The binder covers a surface of loops, strand edges and a short helix on its target, a cytochrome b5 heme-binding domain-containing protein from Euteleostomi, and reaches the target's C-terminal tail.

Target sequence: MAVKGAVFDVSAGKEFYGKGAPYNALAGKDSTRAVAKMSLEPEDLISDTTGLTEEQLKSLDDIFENVYKKKYPIVGYTAQRILNDDGSPNSGFKPEDQPHFKIKDEF

Starting minibinder, 78 residues: SNEIVPVFQAKSPDMKKVERDLEKYLRRVQRRLRGTKRVVIVVVYASKKDRKEIERLVKKMEKKIGDPRIKLLALYEN

Co-folded model of the target and the binder:
């Protein structure tokens, strides 16, 4: 599940994202827009946040920092977040800090 | 894109520890690629002050792992 360009392993949250669970539609998808909007609509399973309100963007940031980063290990990032269009490293990229996960949980 | 870019963070000033941890991480990536021919870029994220040591380590590790599906790319914090 990708949110804000970070790819989370949500397998520990099967009560939410597992088969038959309320938020299963978000699993294995880029859910950035969907999380910001509190939406399960297929058209919102994209990274684009264009046209969202400041409240929705703040909600996205709050959920990202306080739910996903705290509960689920990041296993990678989308190429869009970490690389420039030409495949060169994005010098502005900074990985997320998850000090409560050990190296064995990172991939 | 649906592509995942794994990131290894070189968090220790001890380059021998970084080397051991990076090899362990890349062996995990290899297990995830079992049965696939997909090429994966793995980013090694490190301090700029360690650049020369990290560049040597990246070249050494690409040779040691010897897996054409795994490409390493160093990226440095300010």
């Amino acid at each position: 599940m990708a949110v804000k360009g970070a790819v989370f392993d949500v397998s520990a949250g099967k009560e939410f994202y597992g088969k038959g669970a309320p938020y299963n539609a978000l699993a294995g998808k880029d859910s950035t827009r969907a999380v910001a909007k509190m939406s399960l609509e297929p058209e919102d399973l994209i990274s684009d946040t264009t046209g969202l309100t400041e409240e929705q963007l703040k909600s996205l940031d709050d959920i990202f920092e306080n739910v996903y980063k705290k509960k689920y290990p990041i296993v990678g990032y989308t190429a869009q977040r970490i690389l420039n269009d030409d495949g060169s490293p994005n010098s502005g990229f900074k990985p997320e800090d998850q000090p409560h996960f050990k190296i064995k949980d990172e991939f | 894109s649906n592509e995942i870019v794994p990131v290894f963070q070189a968090k220790s000033p001890d380059m021998k520890k970084v080397e051991r941890d990076l090899e362990k991480y890349l062996r995990r990536v290899q297990r995830r690629l079992r049965g696939t021919k997909r090429v994966v870029i793995v980013v090694v994220y490190a301090s700029k002050k360690d650049r020369k040591e990290i560049e040597r380590l990246v070249k050494k590790m690409e040779k040691k792992i010897g897996d054409p599906r795994i490409k390493l790319l160093a990226l440095y914090e300010n």

Every structure and outcome here is computed, and none has been confirmed by experiment. Each step changes the binder and is compared with the baseline, the best design so far. Changes carry forward only when they improve on it.

Does phenylalanine in place of Glu3 leave predicted binding intact?

No, it impairs it. The loop glutamate only grazes the target's Tyr77, Thr78 and Ala79, yet with phenylalanine the binder cannot be placed with confidence. Such light contacts do not explain the loss.

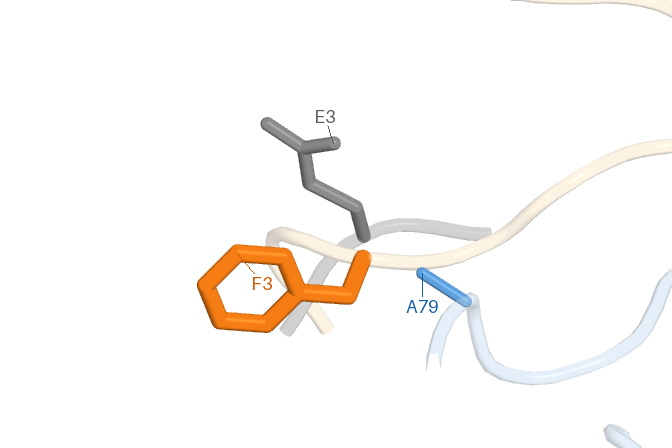
Phenylalanine (orange) in place of Glu3 (gray), with the target's Ala79 (blue). Only one of the repeated predictions is pictured each time, with dashes for its possible hydrogen bonds; only those that persist from model to model count as bonds in the text.

Is the variant with arginine in place of Lys71 predicted to bind more strongly than the baseline?

No, it is about equivalent. Neither positive side chain makes lasting contact with the target from this spot in the third strand. The binder's Phe8 loses touch with the target's Ile103, at no evident cost.

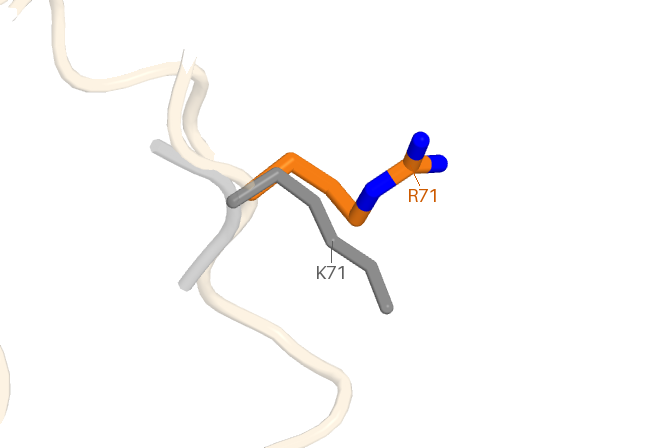
Arginine in place of Lys71, with no target residue near enough to draw.

With phenylalanine in place of Val29, is the prediction better, worse or a tie?

A tie. Valine, in the first helix, rests against the target's Phe107, whereas phenylalanine finds no steady partner. Binder contacts with the target's Phe93, Ile103 and Lys104 also drop away, suggesting that these particular contacts contribute little.

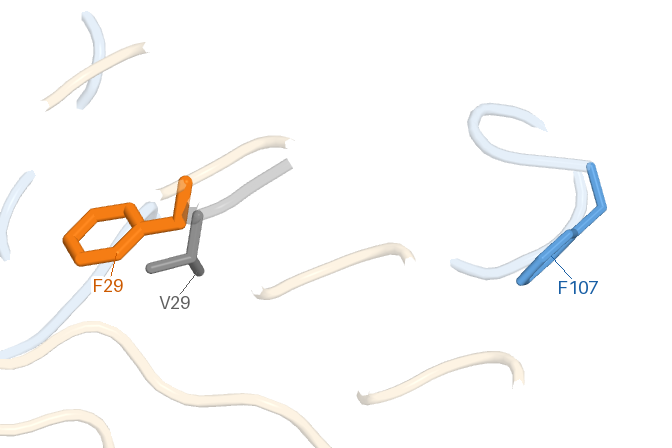
Phenylalanine in place of Val29, with the target's Phe107.

Does modelled binding survive glutamine in place of Pro6 unharmed?

No, it suffers. The loop proline lies against the target's Phe107, and the glutamine variant has no reliable placement. Proline restricts the backbone, so it may hold this loop in a shape that suits the target.

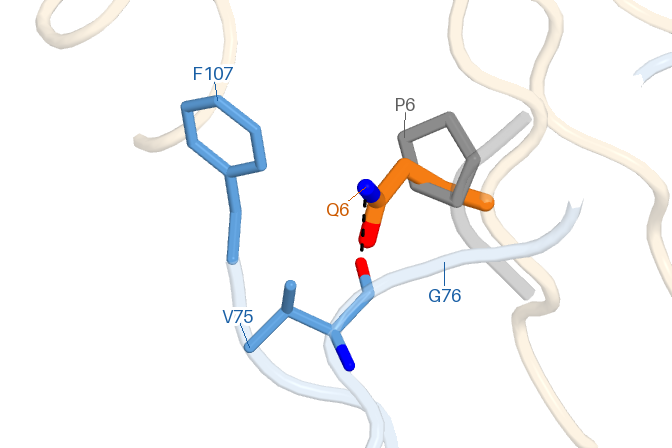
Glutamine in place of Pro6, with the target's Val75, Gly76 and Phe107.

Does glutamine in place of Val40 make a stronger predicted binder?

Yes, stronger, and it becomes the baseline. Neither side chain at this second-strand position has a steady contact with the target, so the contacts leave the gain unexplained.

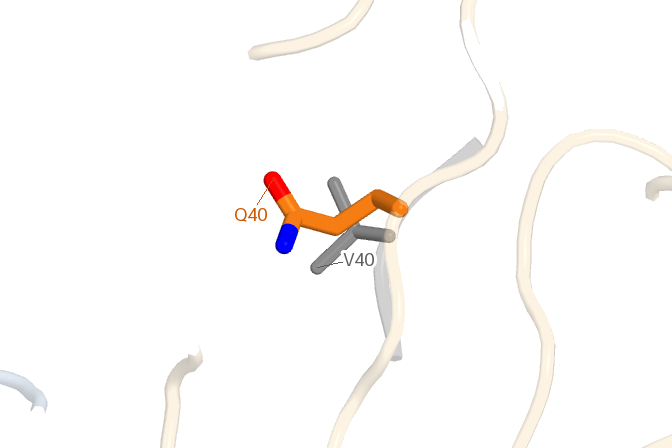
Glutamine in place of Val40, with no target residue within drawing range.

Better, worse or tie: what is predicted for glutamate in place of Lys11 together with arginine in place of Tyr25?

Worse. The loop lysine has no regular partner, and glutamate only brushes the target's Lys102. In the first helix, arginine meets the target's Phe107 as tyrosine does. The binder shifts, gaining a backbone hydrogen bond to the target's Val75 but losing packing from its own Gln9 and Val43 onto the target's Pro95 and Ile82. Neither change can be blamed alone.

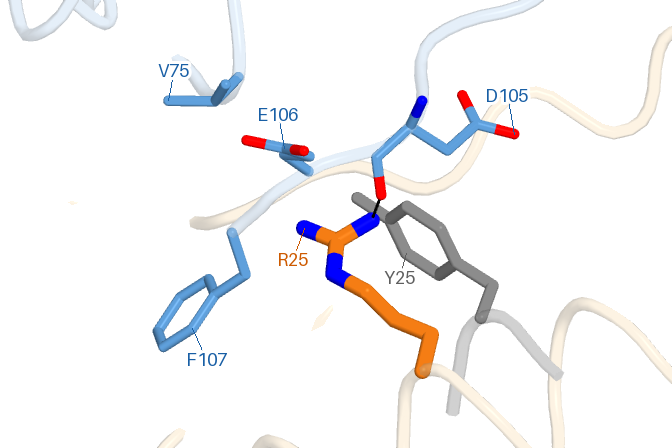
Arginine in place of Tyr25, with the target's Val75, Asp105, Glu106 and Phe107.

Do phenylalanine in place of Gln9 and serine in place of Ile41 leave computed binding intact?

Yes, and they improve it, so both join the baseline. Position 9, in the first strand, lies against the target's Pro95 before and after, while position 41, in the second, stays at the fringe of the target's Leu83. Aromatic rings often stack well on proline, a plausible reason for the gain, but the changes are not tested separately.

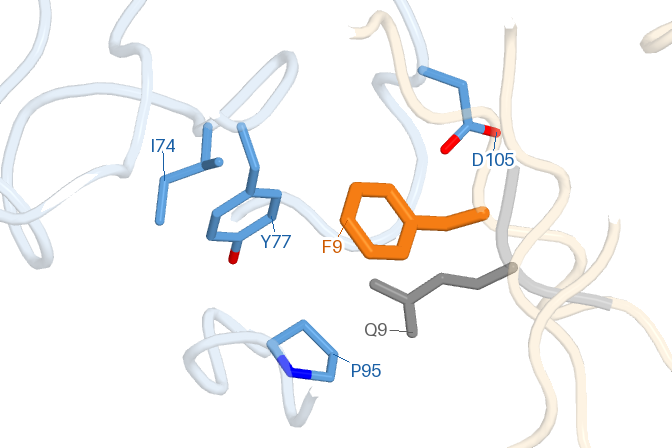
Phenylalanine in place of Gln9, with the target's Ile74, Tyr77, Pro95 and Asp105.

Is tyrosine in place of Val5 expected to give stronger binding than the baseline?

No, about the same. Both loop residues form a backbone hydrogen bond with the target's Tyr77 and touch its Ala79 and Ile82. Tyrosine trades the target's Leu83 for packing against its Tyr77 and Thr78. The binder shifts, adding packing nearby but losing the backbone bond from its Glu3 to the target's Ala79, so gains and losses may cancel.

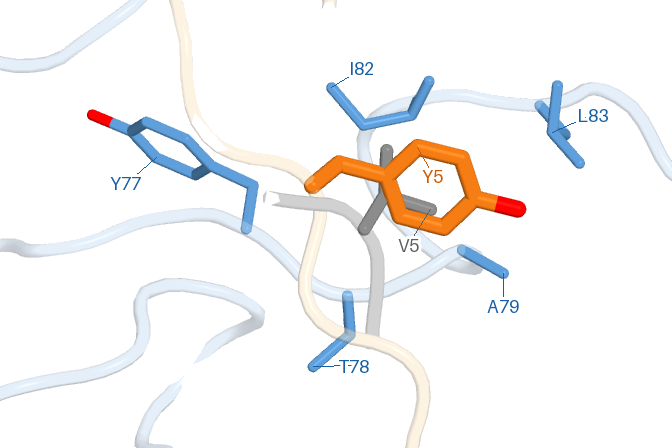
Tyrosine in place of Val5, with the target's Tyr77, Thr78, Ala79, Ile82 and Leu83.

Is valine in place of Arg32, combined with arginine in place of Leu75, modelled as better, worse or tied?

Far worse. In the first helix, Arg32 packs against the target's Phe107 and hydrogen-bonds to its backbone; valine meets the target's Leu26 instead. In the third strand, Leu75 sits among the target's Ile82, Pro89 and Phe93, which arginine gives up for hydrogen bonds to the target backbone at Asn90 and Ser91. A charge probably suits that hydrophobic patch poorly, though either change could contribute.

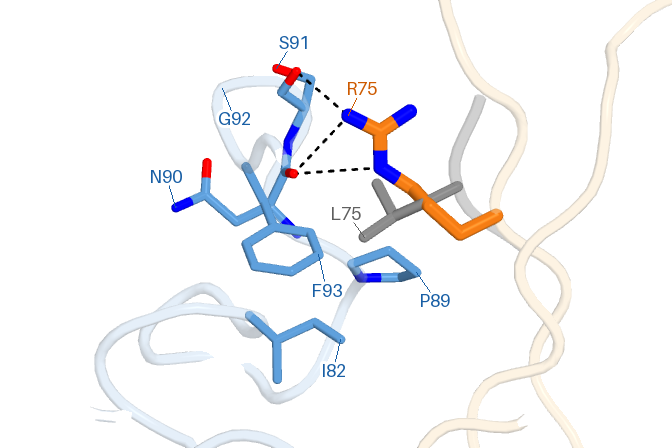
Arginine in place of Leu75, with the target's Ile82, Pro89, Asn90, Ser91, Gly92 and Phe93.

Does predicted binding hold up with methionine in place of Asn2?

Yes, and it improves, making this the baseline. Asparagine, in the N-terminal loop, only skims the target's Asp30, Thr78 and Gln80. Methionine settles against the target's Ala2, Lys29, Asp30 and Thr78. Its longer, flexible side chain probably reaches the nonpolar portions of these mostly polar residues.

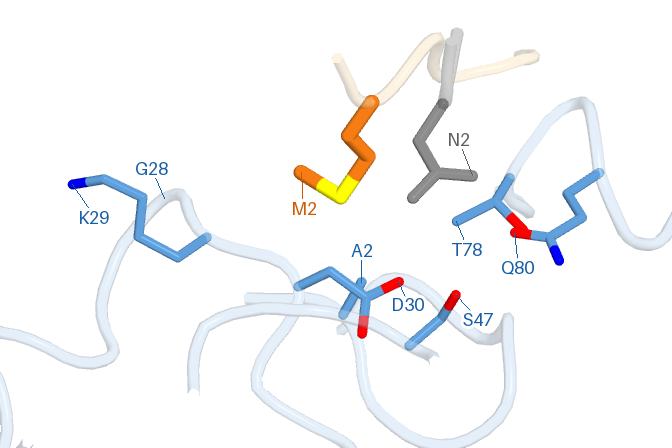
Methionine in place of Asn2, with the target's Ala2, Gly28, Lys29, Asp30, Ser47, Thr78 and Gln80.

Is the variant with phenylalanine in place of Val43 computed to be a stronger binder?

No, it is far weaker. From the second strand, valine touches the target's Ile82. Phenylalanine also reaches the target's Leu83 and Pro89, but the binder's Val5 loses its contact with that leucine. The ring may crowd a space that is already well filled.

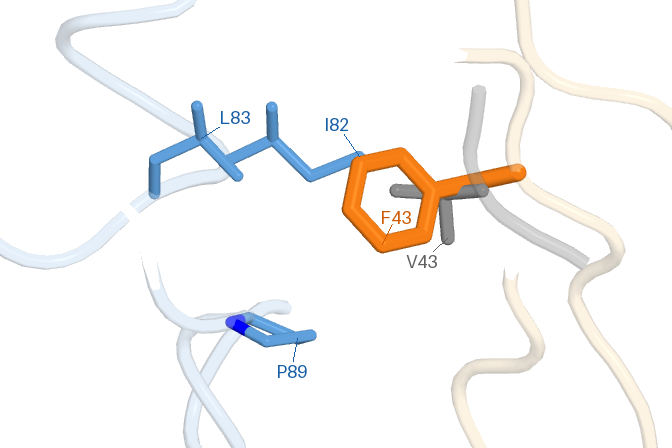
Phenylalanine in place of Val43, with the target's Ile82, Leu83 and Pro89.

Which prediction fits tyrosine in place of Lys11: better, worse or tie?

Tie. The loop lysine has no persistent contact, and tyrosine just grazes the target's Pro95, apparently too lightly to matter.

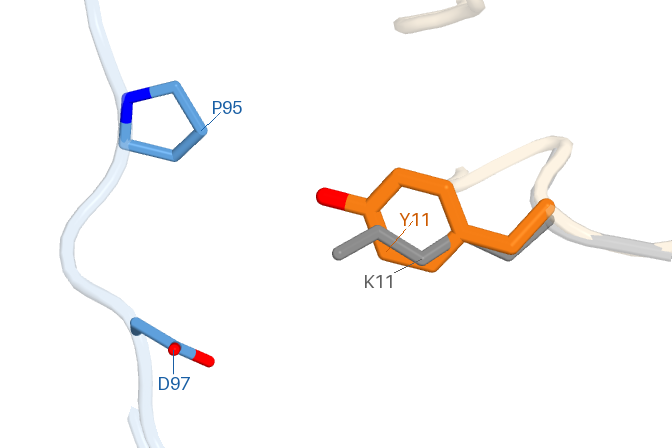
Tyrosine in place of Lys11, with the target's Pro95 and Asp97.

Do phenylalanine in place of Tyr25 and arginine in place of Lys71 preserve modelled binding?

Yes, it is essentially untouched. Position 25 loses its packing against the target's Phe107. Lysine hardly reaches the target's Gly87, whereas arginine lies against it and hydrogen-bonds to its backbone. The effects may offset each other, or both may be small.

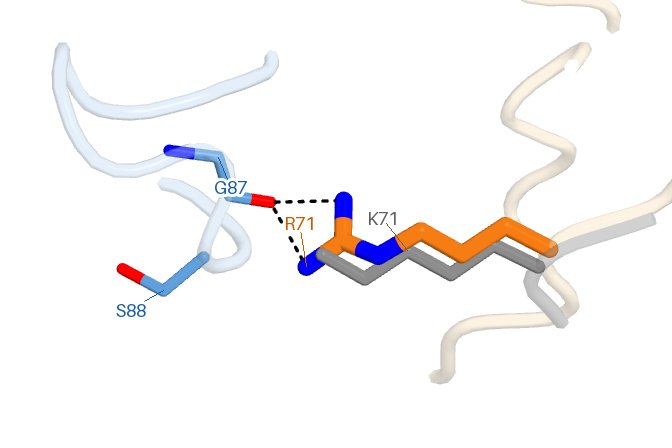
Arginine in place of Lys71, with the target's Gly87 and Ser88.

Do valine in place of Ile4 and methionine in place of Leu75 give a stronger predicted binder?

No, an equivalent one. Loop position 4 keeps its contact with the target's Val7. Methionine retains leucine's contacts with the target's Ile82, Pro89 and Phe93, though not Asn90. Both changes preserve hydrophobic character, which probably explains the tolerance.

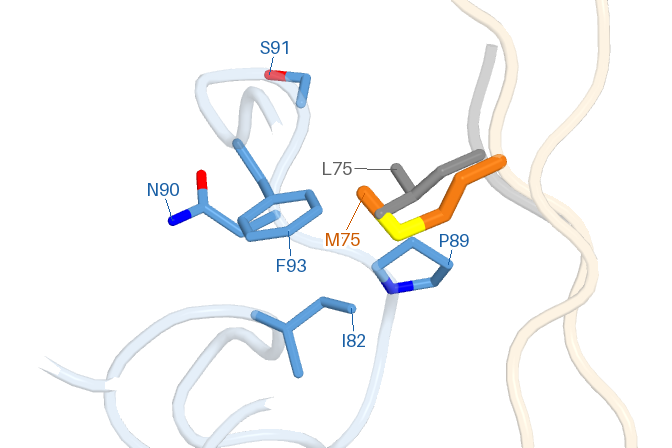
Methionine in place of Leu75, with the target's Ile82, Pro89, Asn90, Ser91 and Phe93.

With methionine in place of Lys17 and serine in place of Val43, is computed binding better, worse or tied?

Worse. Lys17, in the first helix, forms a salt bridge with the target's Asp105 that methionine cannot make. Serine scarcely reaches the target's Ile82, where valine packs, and the binder's Leu75 loses the target's Phe93. The lost charge pair, the lost packing or both could be responsible.

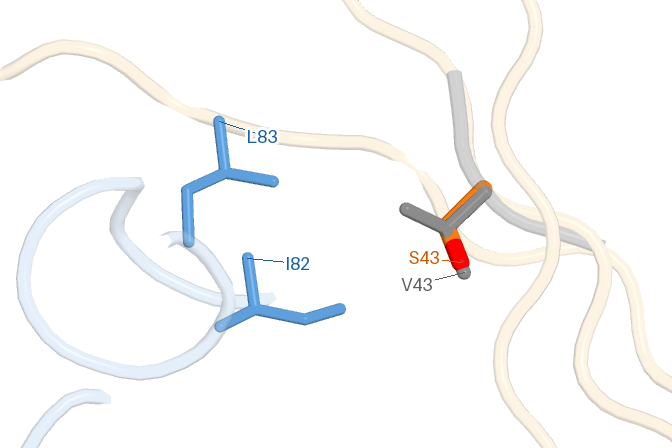
Serine in place of Val43, with the target's Ile82 and Leu83.

Do threonine in place of Asp21 and isoleucine in place of Leu75 leave predicted binding intact?

Yes, essentially unchanged. Asp21, in the first helix, sits near the like charge of the target's Asp105, while neutral threonine only brushes the target's Phe107. Isoleucine, like leucine, covers the target's Ile82, Pro89 and Phe93. Removing the apparent repulsion brings no net gain in this pairing.

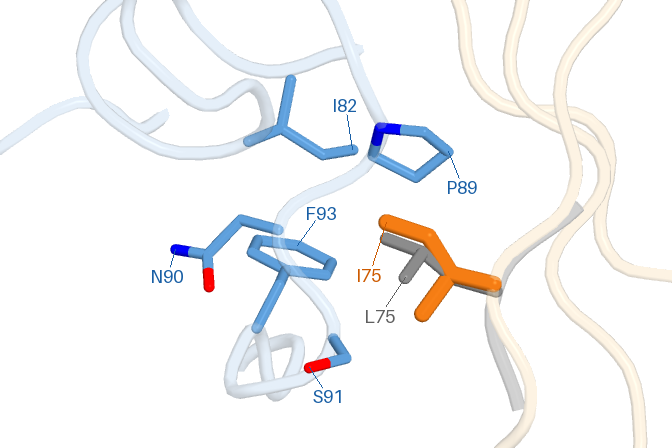
Isoleucine in place of Leu75, with the target's Ile82, Pro89, Asn90, Ser91 and Phe93.

The best design overall carries methionine in place of Asn2, phenylalanine in place of Gln9, glutamine in place of Val40 and serine in place of Ile41. It ranks far above the start, and its interface is predicted with confidence.

Its sequence: SMEIVPVFFAKSPDMKKVERDLEKYLRRVQRRLRGTKRVQSVVVYASKKDRKEIERLVKKMEKKIGDPRIKLLALYEN

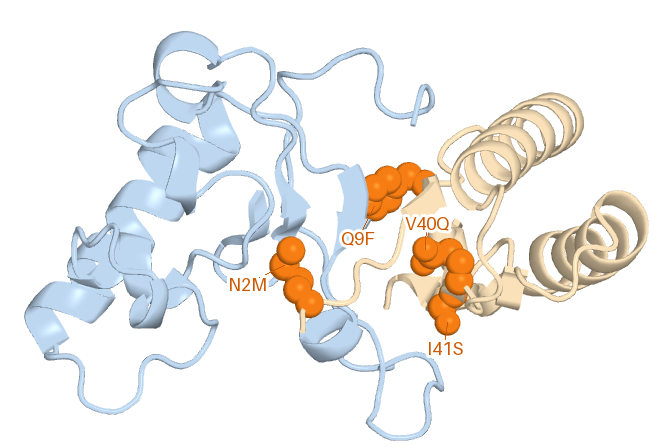
The whole final complex, with the target pale blue, the binder pale orange and side chains that differ from the start as orange spheres.

Against this target, the predictions favor an N-terminal binder loop whose backbone pairs with the target's Ala79 and Tyr77 through positions 3 and 5. That loop does well with methionine at 2, an aliphatic residue at 4, valine or tyrosine at 5 and proline at 6.

On the binder's strands, they favor a compact valine at 43 against the target's Ile82, and leucine, methionine or isoleucine at 75 against the target's Ile82, Pro89 and Phe93. The binder's Tyr45 and Leu73 extend this hydrophobic face but are never varied. Phenylalanine at 9, on the target's Pro95, is favored jointly with serine at 41, and glutamine at 40 helps without any steady contact.

The predictions argue against phenylalanine at binder positions 3 or 43 and glutamine at 6. Less certainly, because the evidence comes from paired changes, they also discourage arginine at 75 or 25, valine at 32, glutamate at 11, serine at 43, and giving up the salt bridge from the binder's Lys17 to the target's Asp105.